# Designing a nanobody against an ACT domain-containing protein

The target is an ACT domain-containing protein from Baileyella intestinalis, and the sequence shown may be one domain of it. The binder is a nanobody (VHH) of 113 residues.

Target sequence: MRAIISVIGKDEIGILAKVSGLCAEKKANIVAVTQSVVEGYFSMTMIIQVEDMTCTIGELQNLLDERLPETKNRVMHEDIFYEMHRI

Starting nanobody: EVQLVESGGGVVQPGGSLRLSCVASRITSSDYDRAWYRQTPGNQRDWLATILPGDETYYADSVKGRFTVSRDNAKNTVYLQMNSLRPEDTALYYCRDYDNEYWGQGTLVTVSS

In silico complex, binder last:
């Protein structure tokens, strides 16, 4: 079972470190990371394994919002991601 | 633990409408992702619609334009408005909570003349 983390906002130092550090705290294994910076805006997509995670997806979402209040953060089940992109 | 209870199913003629409800017994944080699925005997559950935080909505092509998902967070309730119902919409309808892998018990919708 996997989840997708999306972080979008103004680029600032330490976003990846804060997100990956929280994942480590909650035992969410990071499978893949894609990130880019375009004209000072940061965009990151991260795939995590949540089978052994010590919190719920919603709790992780809330923690991200607390630690990264200046970015738009979302944590979603991978099924939601595939549902949105099905043709 | 969270319990999901679907309701609003019933028997309706083709072209009719129904509104399904999904009530969560307990929510300990703000908005959660919710989805509607349906299942016919011998088949996998089919995804129909999802509502995300901020009320972003997504629909399967088979129901787009006919079904509308919405929510009332004060009541911990998600709705599925089903219009222009067809016989192929006959199924057991489920509500899903992605956060804890919970499913409701389902509510039966029968569309027949």
């Amino acid at each position: 079972m996997r989840a997708i983390i999306s972080v979008i906002g103004k680029d600032e130092i330490g976003i990846l470190a804060k997100v990956s550090g929280l994942c480590a705290e909650k035992k969410a294994n990071i499978v893949a990371v894609t990130q880019s910076v375009v004209e000072g805006y940061f965009s990151m997509t991260m795939i995590i394994q949540v089978e052994d995670m010590t919190c719920t997806i919603g709790e992780l979402q809330n923690l991200l919002d607390e630690r990264l209040p200046e970015t738009k953060n979302r944590v979603m089940h991978e099924d939601i991601f595939y549902e949105m992109h099905r043709i | 633990e969270v319990q999901l209870v679907e309701s609003g199913g019933g028997v309706v003629q083709p072209g009719g409408s129904l509104r399904l409800s999904c009530v969560a017994s307990r929510i300990t944080s703000s908005d959660y992702d919710r989805a509607w699925y349906r299942q016919t005997p011998g088949n996998q559950r089919d995804w129909l619609a999802t509502i995300l935080p901020g009320d972003e909505t997504y629909y399967a092509d088979s129901v787009k334009g006919r079904f509308t998902v919405s929510r009332d967070n004060a009541k911990n309730t998600v709705y599925l408005q089903m219009n222009s119902l067809r016989p192929e919409d006959t199924a057991l309808y489920y509500c899903r909570d992605y956060d804890n892998e919970y499913w409701g018990q389902g509510t039966l919708v029968t569309v027949s003349s």

The site spans helical residues of the target (I57, G58, Q61, D79, I80, E83 and M84), strand residues (M1 and R74 to H77) and loop residues (V50, C55, T56 and R86). It offers a mixture of hydrophobic, polar and charged groups. Numbering runs sequentially along each chain, without an antibody numbering scheme.

Every structure and binding effect described here is computed, not measured. Each trial is compared with the parent sequence, meaning the best design so far. The first parent sequence is the starting nanobody, which the model cannot place on the target with confidence.

## CDR2 and the start of CDR3

Trial 1 makes the edit T50H in the binder's CDR2, and the variant ranks lower. A small hydroxyl-bearing side chain gives way to a bulkier imidazole ring. Neither version has a reliable pose, so no contact can be blamed, and the starting sequence remains the parent.

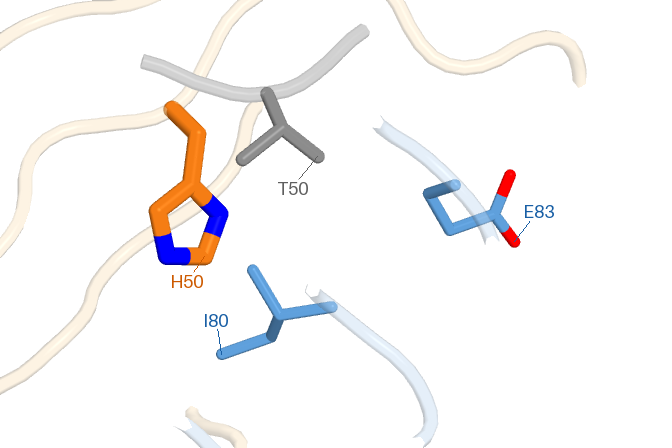
The binder's T50H edit near target I80 and E83, with the old side chain in gray, the new one in orange and target residues in blue. Dashes in these pictures mark polar contacts in a single prediction; the description keeps to bonds found in a majority of the models.

In trial 2, Y98E in CDR3 is expected to reduce affinity. The edit trades a broad aromatic surface for a negative charge, which is costly to bury without a partner. With both poses uncertain, that is only a possible reason.

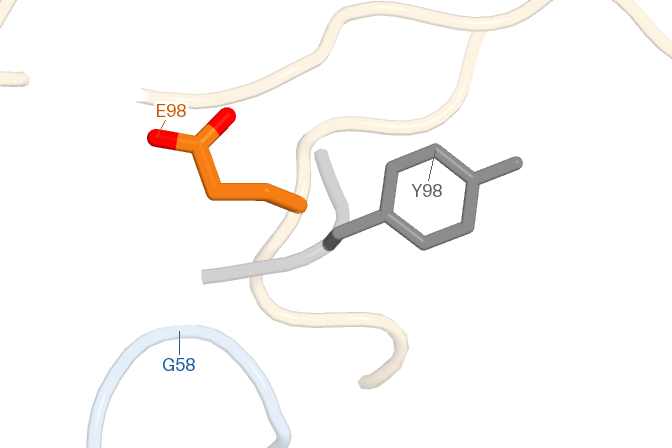
Y98E near target G58, with the old binder laid onto the new pose.

Trial 3 changes two CDR3 residues, R96N/D99T, and predicted affinity decreases. A positive and a negative side chain both become neutral and polar. There are no dependable contacts to compare, and the loss cannot be divided between the edits.

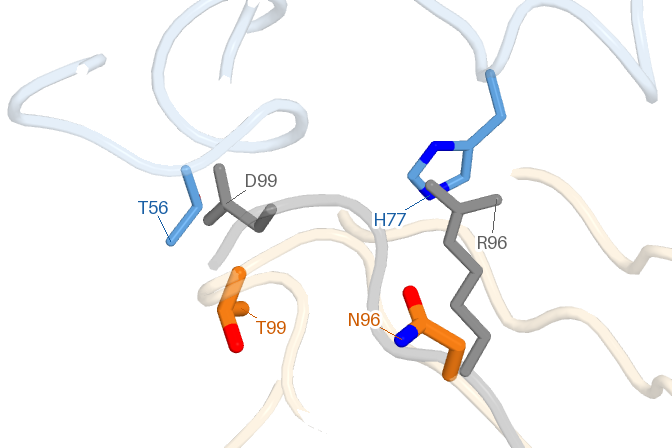
R96N/D99T near target T56 and H77, with the old binder laid onto the new pose.

## CDR1 and binder position 98

Trial 4 puts S30Y into CDR1 and ranks about the same as the parent sequence. The position seems to tolerate a large ring, but the binder's placement stays unresolved. A tie is not enough for an edit to be carried forward.

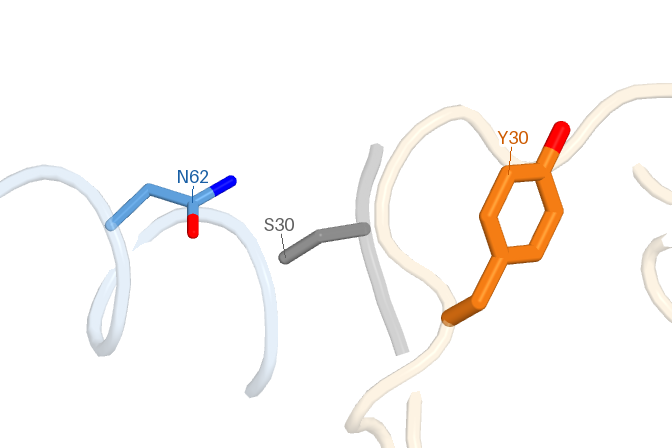
S30Y on the binder, shown with target N62.

D33W, the CDR1 edit of trial 5, is disfavored by the calculation. It removes a short carboxylate and installs the largest aromatic side chain. Either the lost charge or the added bulk could matter, and without a settled pose the two cannot be told apart.

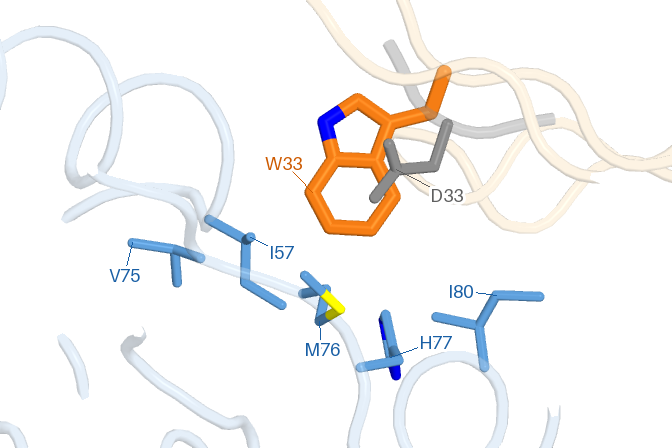
D33W with target I57, V75, M76, H77 and I80.

Trial 6 combines D33G in CDR1 with Y98W in CDR3, and the result is expected to be a weaker binder. Glycine removes a side chain and loosens the backbone, while tryptophan enlarges the ring and drops the hydroxyl. The pose is still uncertain, and either edit could be responsible.

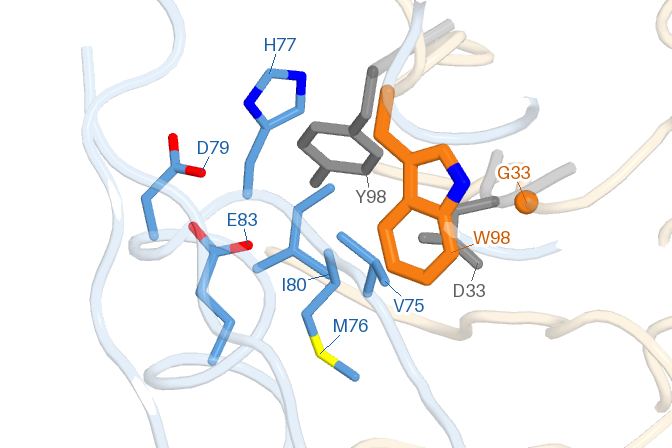
D33G/Y98W with target V75, M76, H77, D79, I80 and E83.

With Y98I alone in trial 7, predicted affinity decreases. Isoleucine is hydrophobic but branched, and its side chain cannot form hydrogen bonds. No reliable contacts explain the result, though it suggests that hydrophobicity alone does not substitute for this tyrosine.

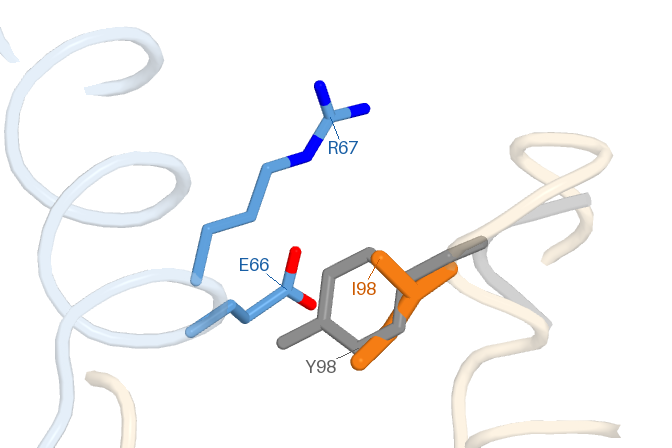
Y98I near target E66 and R67, with the old binder laid onto the new pose.

## Around the three loops

Trial 8 pairs Y58W in CDR2 with Y98T in CDR3 and ranks lower. One tyrosine grows, and the other shrinks to a small residue that keeps a hydroxyl but has much less reach. The model offers no firm placement from which to judge either edit.

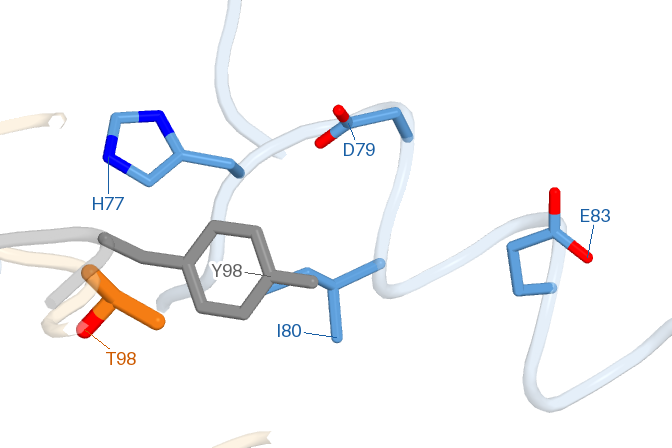
Y98T, one edit of the pair, with target H77, D79, I80 and E83.

The edits of trial 9, S29G/L52Y, are together expected to reduce affinity. They make CDR1 more flexible and replace an aliphatic CDR2 side chain with a longer aromatic one. The complex remains poorly defined, leaving the cause open.

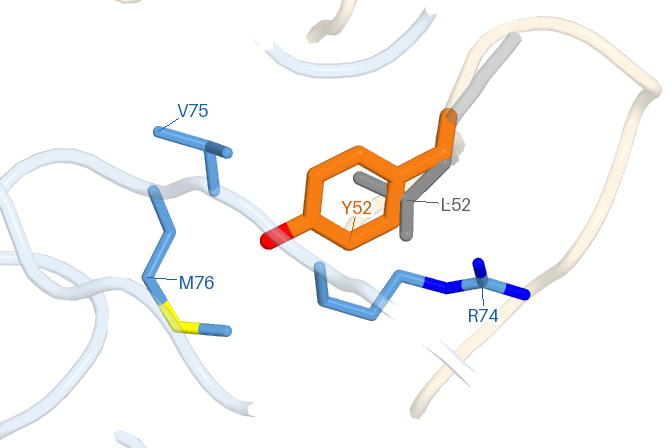
L52Y near target R74, V75 and M76, with the old binder laid onto the new pose.

In trial 10, the calculation finds S30R/R96L less favorable. CDR1 gains an arginine and CDR3 loses one, so net charge is unchanged. Where the charge sits may matter, although no trustworthy contacts are available to support that reading.

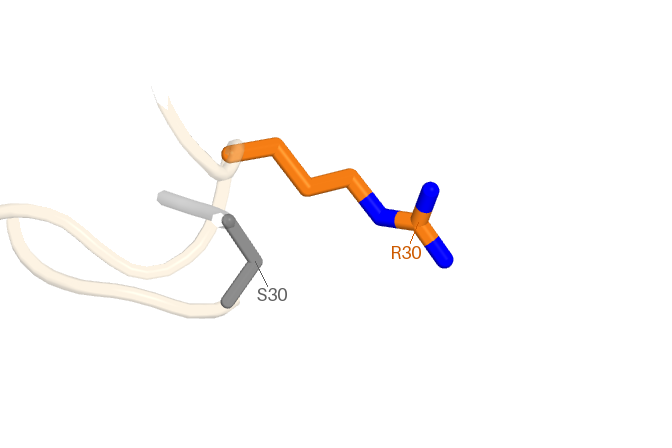
S30R with the old binder laid onto the new pose and no target residue close enough to draw.

Trial 11 makes N100F in CDR3, and predicted affinity is essentially unchanged. Replacing a small amide with a phenyl ring does not settle the pose. Extra hydrophobic surface generally helps only when it meets a complementary surface.

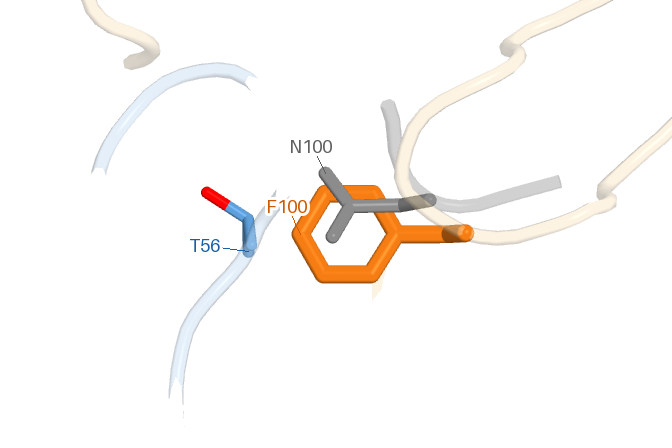
N100F on the binder, shown with target T56.

Y58D in CDR2, tested in trial 12, also ranks level with the parent sequence. Exchanging a ring for a short acid is a drastic edit, so the tie suggests little dependence on this side chain at this stage. Both poses are uncertain, and the starting sequence is still the parent.

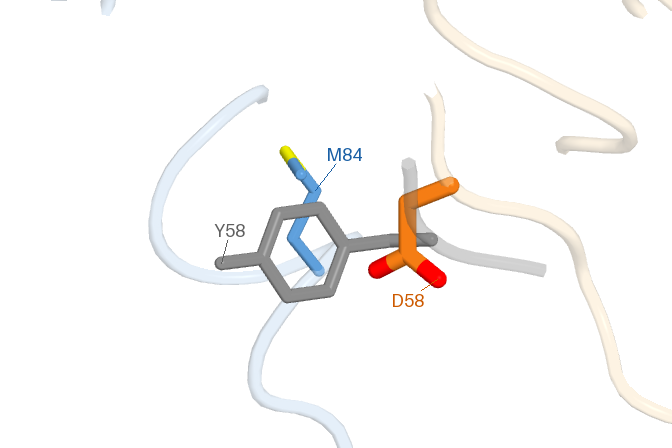
The binder's Y58D edit, shown with target M84.

## Along CDR3

Trial 13 introduces Y98K, which is expected to give a weaker binder. There is again no dependable pose to interpret. Acidic, aliphatic and basic replacements have now each lowered the ranking on their own, which points to something particular about tyrosine, perhaps its combination of ring and hydroxyl.

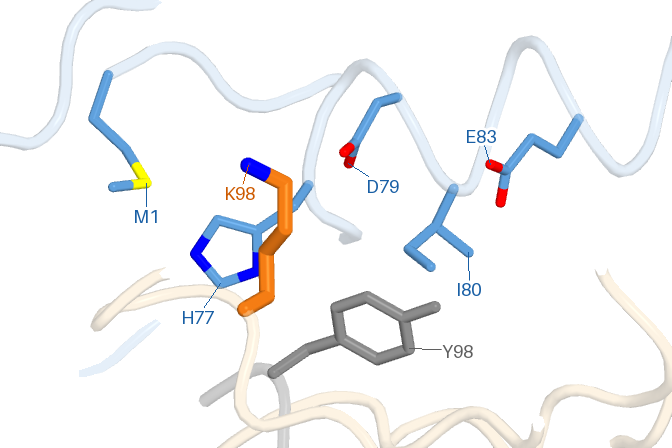
Y98K with target M1, H77, D79, I80 and E83.

R96E/Y98F in trial 14 is disfavored by the calculation. The first edit reverses a charge, and the second removes only the tyrosine hydroxyl. Because they come together and the placement is unresolved, the trial does not show whether that hydroxyl matters by itself.

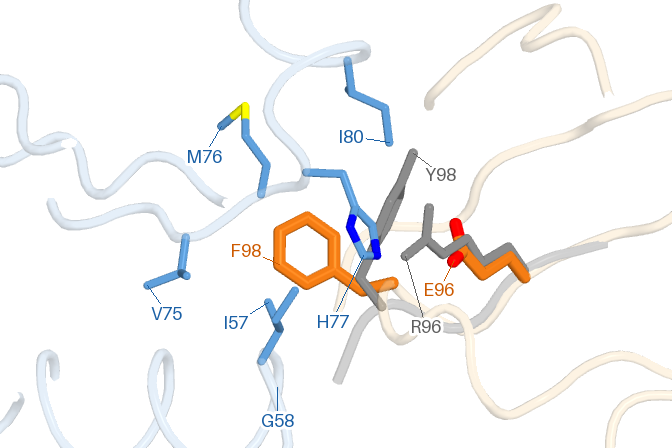
R96E/Y98F near target I57, G58, V75, M76, H77 and I80, with the old binder laid onto the new pose.

Trial 15 makes E101M in CDR3, and predicted affinity increases. The model now places the binder with some confidence, and the new methionine rests against target M1 and H77. A flexible, nonpolar side chain can mold itself to these neighbors, whereas glutamate would have to shed water from its charge to lie there. That is a plausible reason for the gain, which belongs to this single edit. The E101M variant becomes the parent sequence.

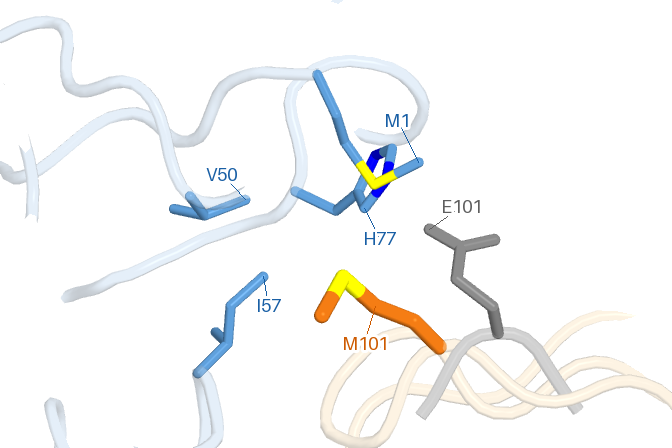
E101M with target M1, V50, I57 and H77.

In trial 16, S30G/D99E ranks far lower. In the parent sequence, binder S30 in CDR1 makes no lasting contact with the target. Binder D99 lies against target G58 and forms a main-chain hydrogen bond with the main chain of target I57. After the edits, the pose is no longer reliable. A disturbance at that backbone contact is possible, but so is an effect of glycine on CDR1, and neither edit is kept.

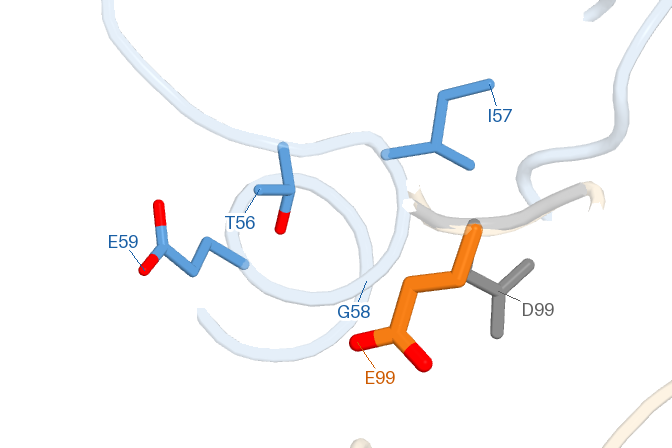
D99E, one edit of the pair, with target T56, I57, G58 and E59.

## CDR1, CDR2 and binder position 99

Y32S, the CDR1 edit of trial 17, is expected to enhance affinity. Neither the tyrosine nor the serine touches the target consistently, and elsewhere binder P53 loses its packing against target R74. The contacts therefore do not explain the gain. Removing a bulky ring may let the loops settle differently, but that is conjecture. The parent sequence now carries Y32S/E101M.

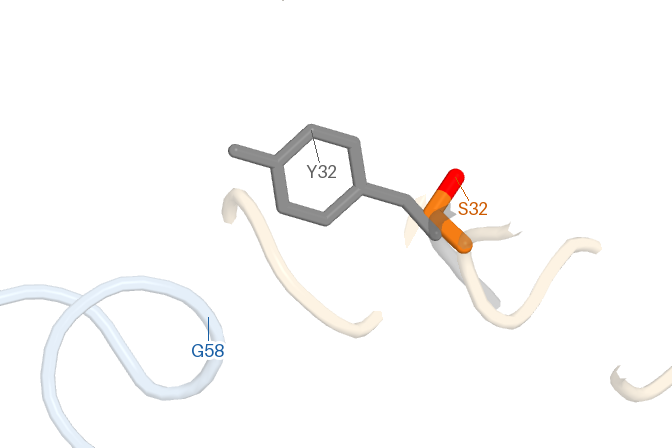
Y32S on the binder, shown with target G58.

Trial 18 combines T50H/D99L, and predicted affinity decreases sharply. In the parent sequence, binder T50 donates a hydrogen bond to target E83, while binder D99 rests on target G58 and pairs its backbone with those of target I57 and G58. The variant cannot be placed with confidence. T50H also ranked lower alone in trial 1, so a poor fit of histidine beside target E83 is a reasonable suspicion, though leucine may contribute too. The parent sequence stays as it is.

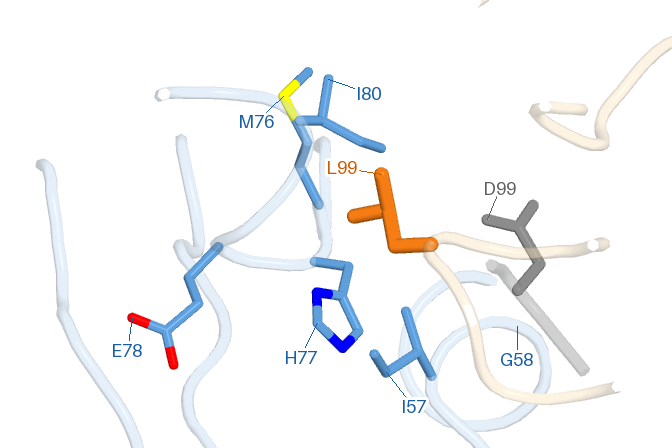
D99L with target I57, G58, M76, H77, E78 and I80, the variant laid onto the earlier design's pose.

Trial 19 makes P53Q in CDR2 and D99F in CDR3, and the variant is expected to be a stronger binder. Binder P53 only grazed target R74, whereas the longer, polar glutamine forms a hydrogen bond with target Q61. Binder F99 keeps the same backbone hydrogen bonds to target I57 and G58 and still lies against G58, so these contacts do not require aspartate. Elsewhere, binder L52 gains packing against target M76, and binder R96 against target D79, suggesting a closer overall fit. Neither edit can be credited alone, and both are carried forward.

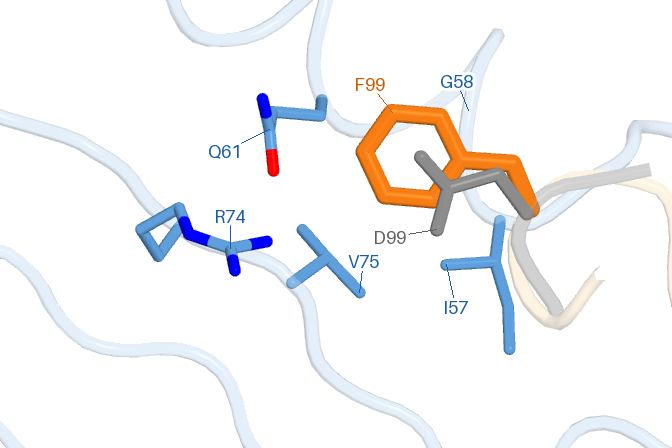
D99F, one edit of the pair, with target I57, G58, Q61, R74 and V75.

## The assembled interface

The best design carries Y32S/P53Q/D99F/E101M. It ranks far higher than the starting nanobody, and its predicted interface is of moderate confidence.

Final nanobody: EVQLVESGGGVVQPGGSLRLSCVASRITSSDSDRAWYRQTPGNQRDWLATILQGDETYYADSVKGRFTVSRDNAKNTVYLQMNSLRPEDTALYYCRDYFNMYWGQGTLVTVSS

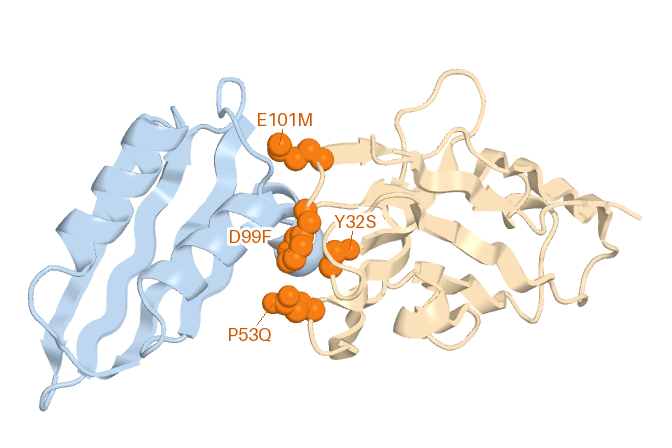
The whole complex, with the target in pale blue, the binder in pale orange and the side chains that differ from the start as orange spheres.

## What this target wants from a binder

The predictions favor charged and hydrogen-bonding partners around target H77 to E83. Binder R96 forms salt bridges with target D79 and E83 and a hydrogen bond with H77. Binder Y98 lies against target H77 and I80 and hydrogen-bonds to E83, a dual role that may explain why every variant replacing it ranks lower. The framework helps as well, with binder Y37 and W47 each packing against target E83 and hydrogen-bonding to it.

Nearby, the model favors an acid at binder position 33, where aspartate forms a salt bridge with target R74 and touches I80. Binder L52 covers target M76 and I80. Binder Y58 touches target M84, although its replacement by aspartate made little difference in the starting sequence.

On the side toward target M1 and I57, the calculation prefers methionine to glutamate at binder position 101, where it packs against both residues in the best design. Binder position 99 needs to hold its backbone against target I57 and G58. Aspartate and phenylalanine both do so, while threonine, glutamate and leucine appear only in lower-ranking pairs, leaving its side-chain preference unsettled. Glutamine at binder position 53 reaches target Q61 but is tested only alongside D99F. Serine is favored over tyrosine at binder position 32 without any steady contact.

The predictions argue against replacing binder Y98, against tryptophan at binder position 33 and against histidine at binder position 50. Removing binder R96 also looks unwise, although that evidence comes from paired edits and the modelled salt bridges. Added aromatic bulk at binder positions 30 and 100 brings no computed benefit in the starting sequence.